Substitutions in a minibinder against a glucose-subfamily PTS IIA component

The target is the IIA component of a glucose-subfamily phosphotransferase system (PTS) from Actinomycetes, possibly a single domain of it.

Target sequence: MFGFNKTTIDLHAPFDGTVIPVNEVPDPVFAQAMVGDGFALIPDETSDVIEVCAPADGKLVKVFNTLHAFALVTPEGLEVLVHIGLDTVELKGEGFTALAAVGDSVMVGQPIIRVDAAALRGRGTQLTTPVVMTNKKQIGRMKVSAGPANSGAHACTVTMA

Starting design, 82 residues: SKKLSKEDKEFLKKIKKFIEKWRKAGKPKKKFYFKQILMYLYRFLDNNGENAGFLIFMLLENFLKDPDAAVNLIEKKVKELQ

Backbone model:
């Protein structure tokens, strides 16, 4: 079968919520895959605190100064960005706490950023969280598993190019 | 050096248009116009085979720190491409 010898990487829900394809994100920069292709997670409405976990095993290569986003590279070299909420750089770090540091080896389900979701919702913040692969040349095929997911559940399969 | 396609010229025209709108806009509309600038910049880069995802992300994220510098950098780049 074609693709049998190609590397596949699974990406996982970073917290409890609903997986959607990235084109359903209510922000055109993400929805048009301008940053990258992937999925997004809409958090459950009942969570006051969300721990945003690594969606894949890898090395944490970036934690943004405002703590609203982080990037990792998988052992296979896949570059993954997790952007917590939309326009959340505007919060200037309020409501976010780092639980891991650049250079850490992380595993699926490992908490990276803690989010005071109740406070962010109180400010009207959109919490839909894109999980995107920023290097389009690495992606051969991709399949998103849309629907409800618990933290650590399978959300997306990537066949590398 | 390289002659721009008709499509490329239209993307650059749109970028210039939205830079001017951005400069005249009040705060509520500045973010909207900046995202329009990014959209046409992405389309130009993608149409020319550039892998621009992280650049677009960094421009969006740095916009809030220094919006004038981010827009000025894009405008300089557009002038160099003409």
């Amino acid at each position: 079968m074609f693709g049998f010898n190609k590397t596949t990487i699974d990406l996982h829900a970073p917290f409890d919520g609903t997986v959607i394809p990235v084109n359903e994100v209510p922000d055109p920069v993400f929805a048009q895959a301008m940053v990258g292709d992937g999925f997004a997670l809409i958090p459950d409405e009942t969570s006051d605190v969300i721990e945003v976990c690594a969606p894949a095993d890898g090395k944490l290569v970036k934690v943004f100064n405002t703590l609203h986003a982080f990037a990792l590279v998988t052992p296979e070299g896949l570059e993954v960005l997790v952007h917590i909420g939309l326009d959340t750089v505007e919060l200037k770090g309020e409501g976010f706490t780092a639980l891991a540091a650049v250079g850490d080896s992380v595993m699926v389900g490992q908490p990276i950023i803690r989010v005071d979701a109740a406070a962010l919702r109180g400010r009207g913040t959109q919490l839909t969280t894109p999980v995107v692969m920023t290097n389009k040349k690495q992606i051969g095929r991709m399949k998103v598993s849309a629907g409800p997911a618990n933290s650590g559940a399978h959300a997306c399969t990537v066949t590398m190019a | 050096s390289k002659k721009l396609s008709k499509e490329d010229k239209e993307f650059l025209k749109k970028i210039k248009k939205f830079i001017e709108k951005w400069r005249k806009a009040g705060k509520p509309k500045k973010k909207f116009y900046f995202k329009q600038i990014l959209m046409y910049l992405y389309r130009f880069l993608d149409n020319n085979g550039e892998n621009a995802g992280f650049l677009i992300f960094m421009l969006l994220e740095n916009f809030l720190k220094d919006p004038d510098a981010a827009v000025n950098l894009i405008e300089k780049k557009v002038k160099e491409l003409q």

Nothing here is measured in a lab: structures and outcomes alike come from computer prediction.

The binder lies on the target with its second and third helices and the loop between them. From helix 3, Phe57 rests on the target's Val35, Phe64, Leu81 and His83, and Glu61 hydrogen-bonds to its His68 and His83. The binder's Met39, Tyr42 and Ile56 gather around target Met34, while its Lys31, Lys35 and Asp46 form salt bridges. Each step modifies the baseline, the best design so far.

The first step is Q36E, at a helix 2 glutamine with no steady hold on the target. Following Q36E, the binder is predicted to bind about as strongly as before. The glutamate makes no steady contact either, so its charge probably matters little. Gln36 stays.

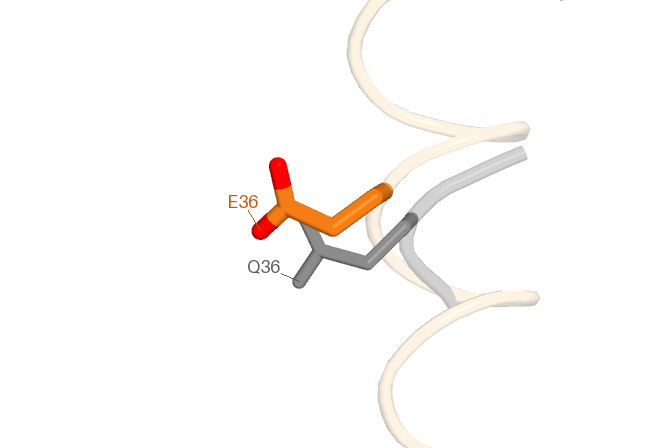
Q36E, with no target residue near enough to draw; close-ups show old side chains in gray, new ones in orange and target residues in blue. Only one of the repeated predictions is pictured each time, with dashes for its possible hydrogen bonds; the discussion ignores those that don't recur across predictions.

K65L replaces a helix 3 lysine that lacks any steady target contact. The computed effect on binding is strongly favorable. Leu65 packs against target Val89 and Lys92, and binder Lys35 gains contact with target Pro28. Leucine likely extends the nonpolar interface while removing a positive charge near Lys92. K65L joins the baseline.

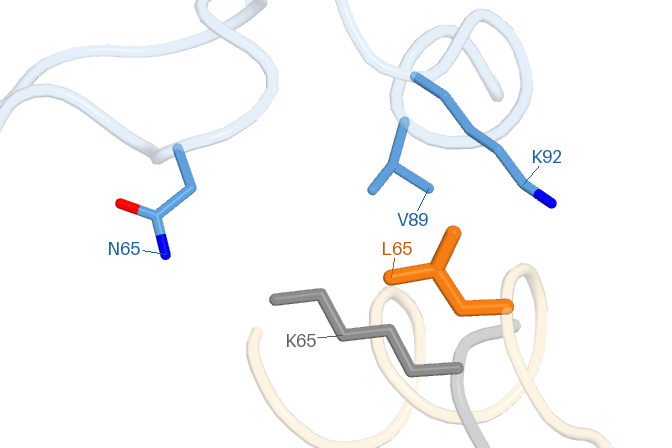
K65L with target Asn65, Val89 and Lys92.

E61V replaces the glutamate that hydrogen-bonds to target His68 and His83 and leans on Val89. Predicted affinity decreases. Valine cannot form those bonds and only grazes His68 and Val89, apparently with nothing to make up the loss in this design. Glu61 stays.

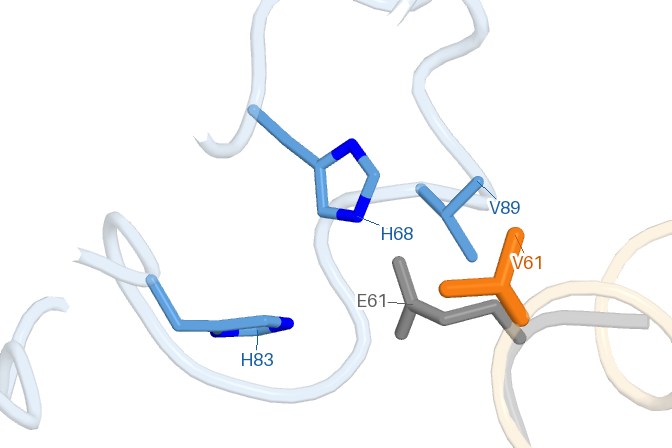
E61V with target His68, His83 and Val89.

Next come A52S, F54I and F57H together. Loop residue Ala52 brushes target Met34, Phe54 rests on target Phe64, and Phe57 contacts Phe30, Val35, Phe64, Leu81 and His83. The modelled variant is seemingly a stronger binder. Ser52 still brushes Met34, Ile54 only skims target Glu79 and Thr134, and binder Met58 leaves Phe64. His57 keeps its predecessor's partners except Phe30. A smaller polar ring may suit a pocket containing histidine, but the contacts do not explain the gain or single out a substitution. All three are carried forward.

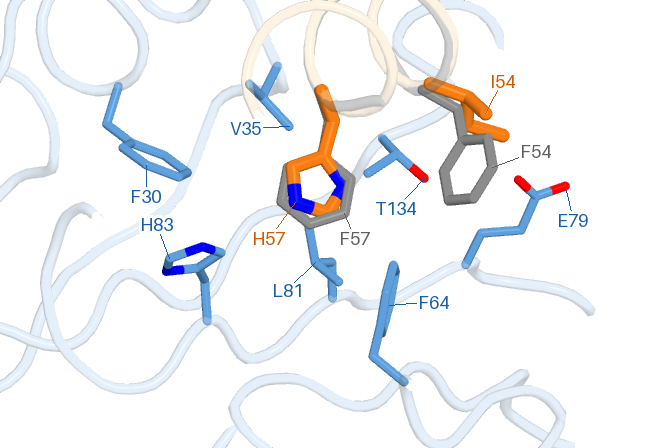
F57H and F54I with target Phe30, Val35, Phe64, Glu79, Leu81, His83 and Thr134.

Y42F removes the hydroxyl from a helix 2 tyrosine lying against target Met34. This keeps predicted affinity near baseline. Phe42 makes the same contact, which suggests the ring does the work. Tyr42 is retained.

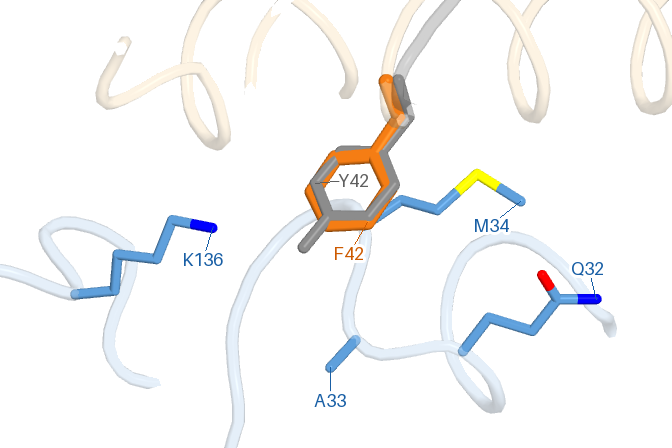
Y42F with target Gln32, Ala33, Met34 and Lys136.

G49K is then paired with E61V. Loop residue Gly49 grazes target Lys137, and Glu61 bonds to the two target histidines. Against the baseline, predicted binding is far inferior. Lys49 lies against Lys137, Val61 contacts target Phe64 and His68, and binder Met58 returns to Phe64. Binder Asn51 loses its hydrogen bonds to target Asn135 and the Lys136 backbone, and binder Lys35 leaves Pro28. Losing polar anchors in both loop and helix may account for the drop. Neither substitution is kept.

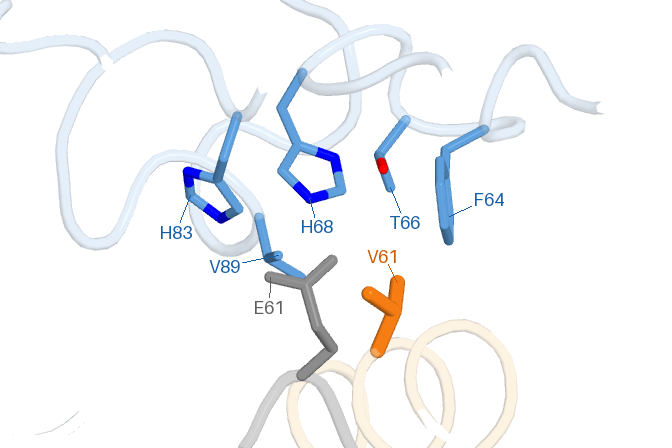
E61V with target Phe64, Thr66, His68, His83 and Val89.

G53Y and E61W add large rings to helix 3, where Gly53 lightly touches target Met34, Val35 and Thr134 and Glu61 meets the histidines. Following the pair, the binder is expected to bind far more weakly. No reliable placement on the target emerges, so new contacts cannot be read. Crowding is plausible at either position, and both are discarded.

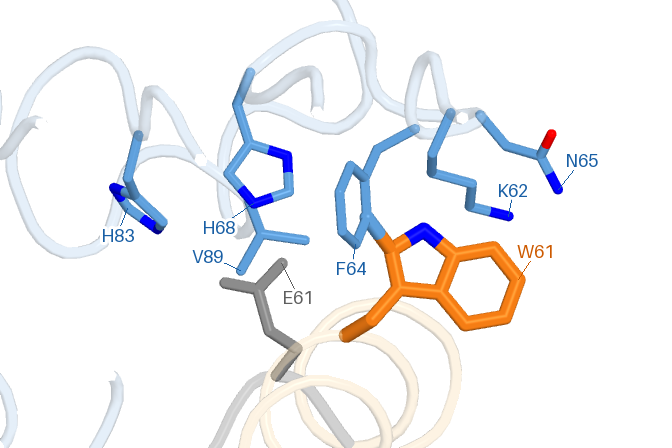
E61W with target Lys62, Phe64, Asn65, His68, His83 and Val89.

The next step combines G49I, I56L and L65V. Gly49 sits lightly by target Lys137, Ile56 contacts Met34, and Leu65 covers Val89 and Lys92. The computed call is strongly unfavorable. Again the complex cannot be modelled with confidence. Isoleucine may strain the loop, or the other side chains may fit their patches less well, but the causes cannot be separated. The baseline stands.

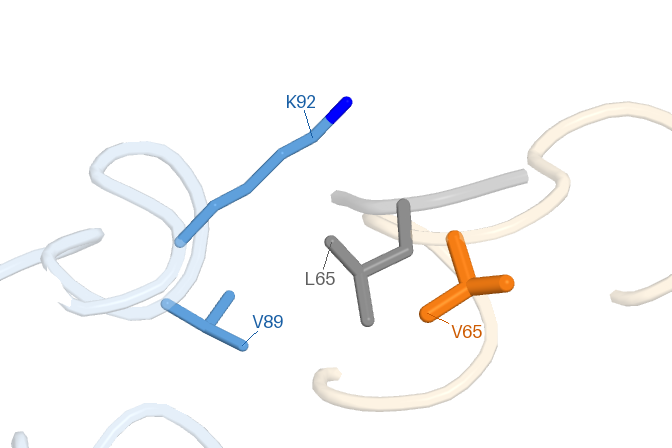
L65V, with the variant laid onto the earlier design's pose, beside target Val89 and Lys92.

L64G comes with I74V. Binder Leu64 packs against target Asp87, Val89 and Glu90, while Ile74, in helix 4, has no lasting target contact. Predicted affinity increases. Gly64 only skims Val89 and Glu90, Val74 stays off the interface, and binder Leu60 now reaches target Phe30. Removing a greasy side chain from between two acids may let the helix settle better, though I74V could contribute indirectly. Both enter the baseline.

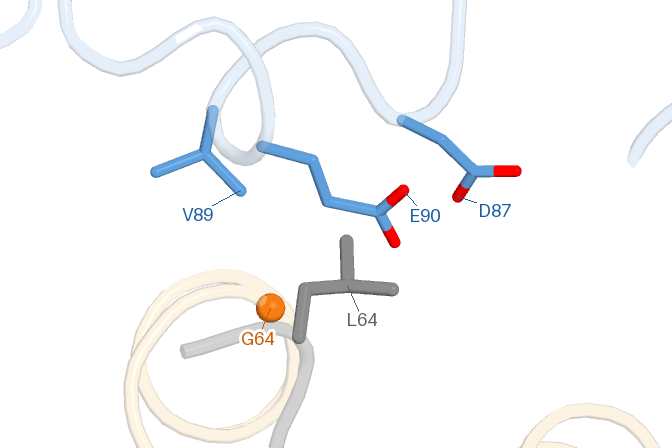
L64G with target Asp87, Val89 and Glu90.

Y33I, L60Y and E61V follow. Binder Tyr33 has no steady target partner, Leu60 rests on target Val29 and Phe30, and Glu61 holds the histidines. In the model, this variant seems little different as a binder. Ile33 remains out of contact. Tyr60 keeps the packing and hydrogen-bonds to target Asp27 and Asp87, Val61 lies on Phe64 and His68, and binder His57 bonds to His83. The new bonds might offset those lost, or this baseline may depend less on Glu61. None is adopted.

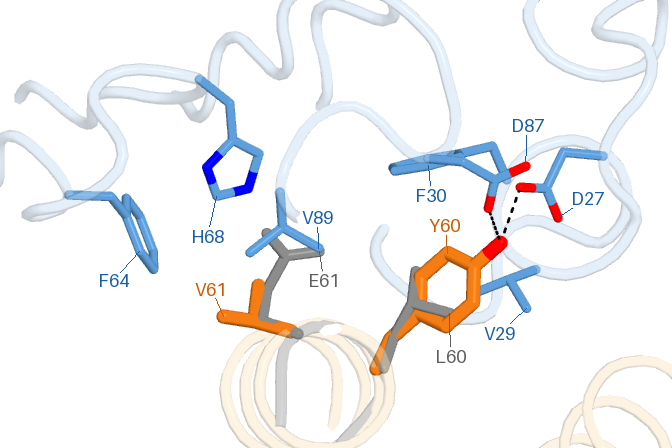
L60Y and E61V with target Asp27, Val29, Phe30, Phe64, His68, Asp87 and Val89.

G49K and E61V return, now on the baseline carrying Gly64 and Val74. As before, Gly49 grazes target Lys137 and Glu61 bonds to His68 and His83. The pair leaves predicted affinity about where it was. Lys49 merely brushes Lys137, Val61 and binder Met58 pack on target Phe64, and this time Asn51 keeps its hydrogen bonds. That intact loop may explain the contrast with the earlier attempt, and the cost of losing Glu61 appears to depend on context. The baseline is unchanged.

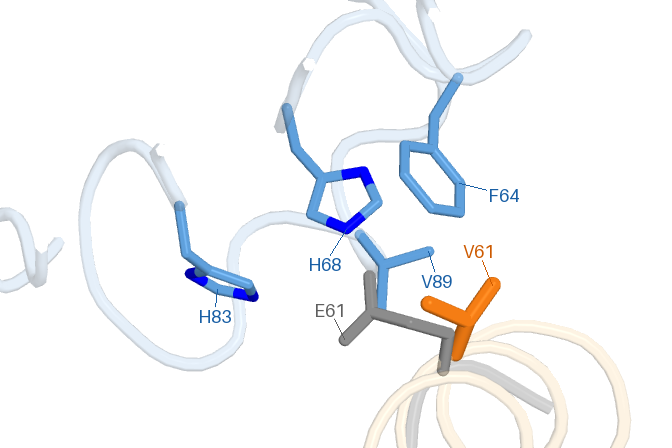
E61V with target Phe64, His68, His83 and Val89.

E50P changes a loop glutamate in only faint contact with target Lys136. Set against the baseline, its computed binding is far inferior. Pro50 has no steady target contact, and neighboring Asn51 loses both its bond to the Lys136 backbone and its packing on Lys137, although binder Glu61 gains contact with target Phe64. Proline's restricted backbone probably distorts the loop, and a negative charge near the target's lysines also disappears. Glu50 stays.

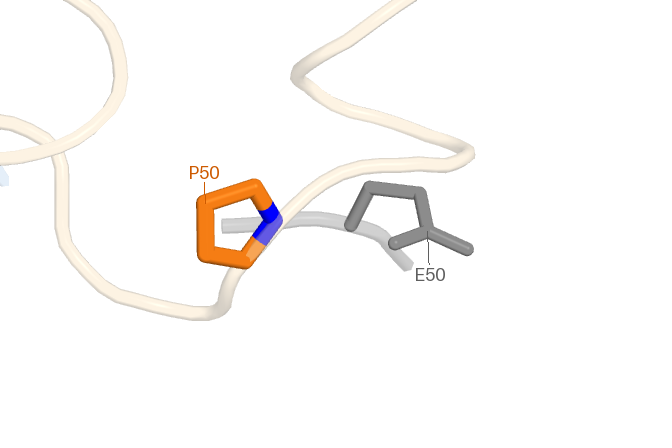
E50P, with the old binder laid onto the new pose and no target residue near enough to draw.

K35H, L38F and H57L are applied together. Binder Lys35 forms salt bridges with target Asp27 and Asp87 and packs on Pro28 and Val29. Leu38 skims Val29 and Met34, and His57 fills the pocket by His83. Following these substitutions, predicted binding is much weaker. The binder shifts: His35 loses steady contact, and Lys31 gives up its bridges to target Asp87 and Glu90. Phe38 meets Met34, Leu57 holds the pocket except for Leu81, and binder Gly53 and Ile54 engage target Thr134. Lost charge pairing is a likely cause, though no substitution is isolated. All are dropped.

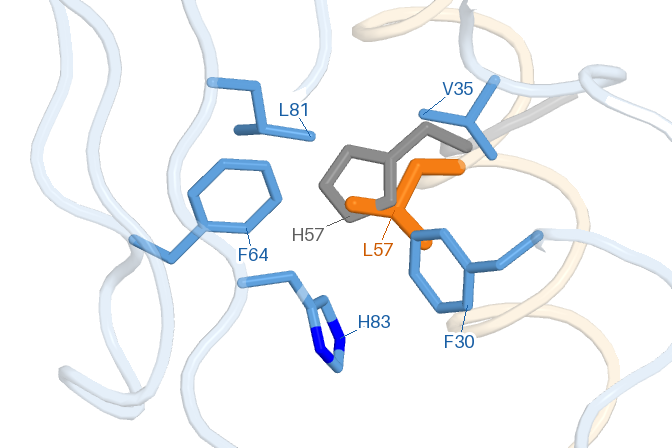
H57L with target Phe30, Val35, Phe64, Leu81 and His83.

The next set is S52L, E61D and G64P. Ser52 brushes target Met34, Glu61 bonds to both histidines, and Gly64 skims Val89 and Glu90. The predicted effect is unfavorable. Leu52 gains no real contact, the shorter Asp61 bonds to His68 but not His83, and Pro64 presses on Val89 and Glu90. The shorter reach or proline's strain on helix 3 could be responsible. The set is not kept.

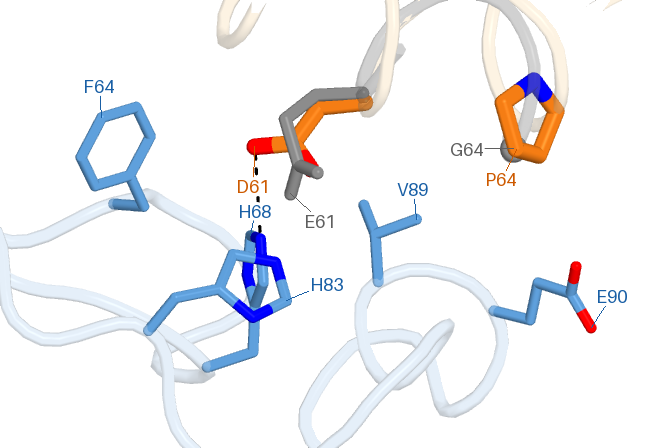
E61D and G64P with target Phe64, His68, His83, Val89 and Glu90.

Y42Q puts a flexible polar side chain where tyrosine lies against target Met34. Modelled affinity decreases. Gln42 still touches Met34, but binder Lys31 loses its packing on target Asp87, Lys35 its salt bridge there, and Asn51 its contact with Lys137. Since phenylalanine was tolerated, an aromatic ring probably helps seat the binder. Tyr42 stays.

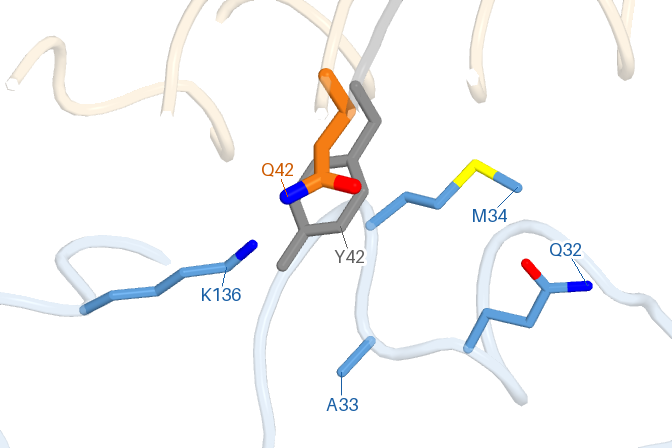
Y42Q with target Gln32, Ala33, Met34 and Lys136.

D46E is paired with L60Y. Binder Asp46 forms a salt bridge with target Lys136, and Leu60 covers Val29 and Phe30. The modelled variant is seemingly a weaker binder. Glu46 keeps the bridge, Tyr60 again bonds to target Asp27 and Asp87, and binder Tyr42 bonds to Lys136. However, binder Lys35 loses its bridge to Asp87, and Asn51 lets go of the Lys136 backbone and Lys137. The new bonds may come at the expense of existing ones. Neither substitution is adopted.

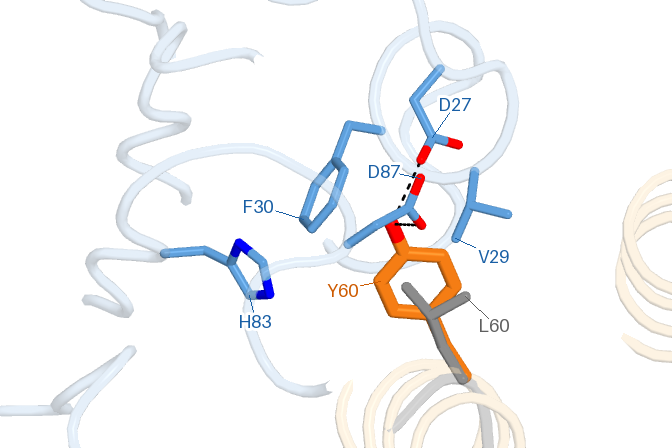
L60Y with target Asp27, Val29, Phe30, His83 and Asp87.

The best design overall carries A52S, F54I, F57H, L64G, K65L and I74V. It is predicted to bind far better than the start, with a confidently modelled interface.

Final sequence: SKKLSKEDKEFLKKIKKFIEKWRKAGKPKKKFYFKQILMYLYRFLDNNGENSGILIHMLLENFGLDPDAAVNLVEKKVKELQ

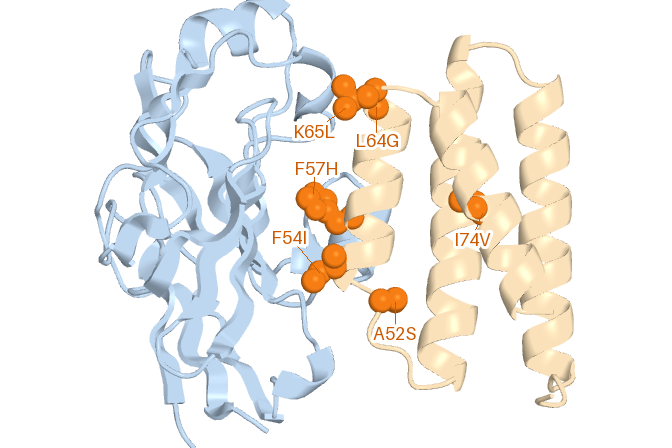
The final complex, with the target in pale blue, the binder in pale orange and side chains that differ from the start as orange spheres.

The predictions favor a nonpolar center with polar anchors around it. Target Met34 is met by the binder's Met39, Ile56 and an aromatic ring at 42. Binder Leu60 covers Val29 and Phe30, and His57 fills the pocket of Val35, Phe64, Leu81 and His83. The clearest single gain is leucine at binder position 65, against Val89 and Lys92. Glycine at 64 is also favored, though seen only alongside I74V.

Around this center, the models favor binder lysines at 31 and 35 facing target Asp27, Asp87 and Glu90, aspartate at 46 facing Lys136, and Asn51 bonded to Asn135 and the Lys136 backbone. Glutamate at 61 suits the target histidines, although valine is tolerated in some combinations. The predictions argue against proline at 50, glutamine at 42, large rings at 53 and 61 together, and substitutions that add contacts while dislodging Asn51 or the lysine salt bridges.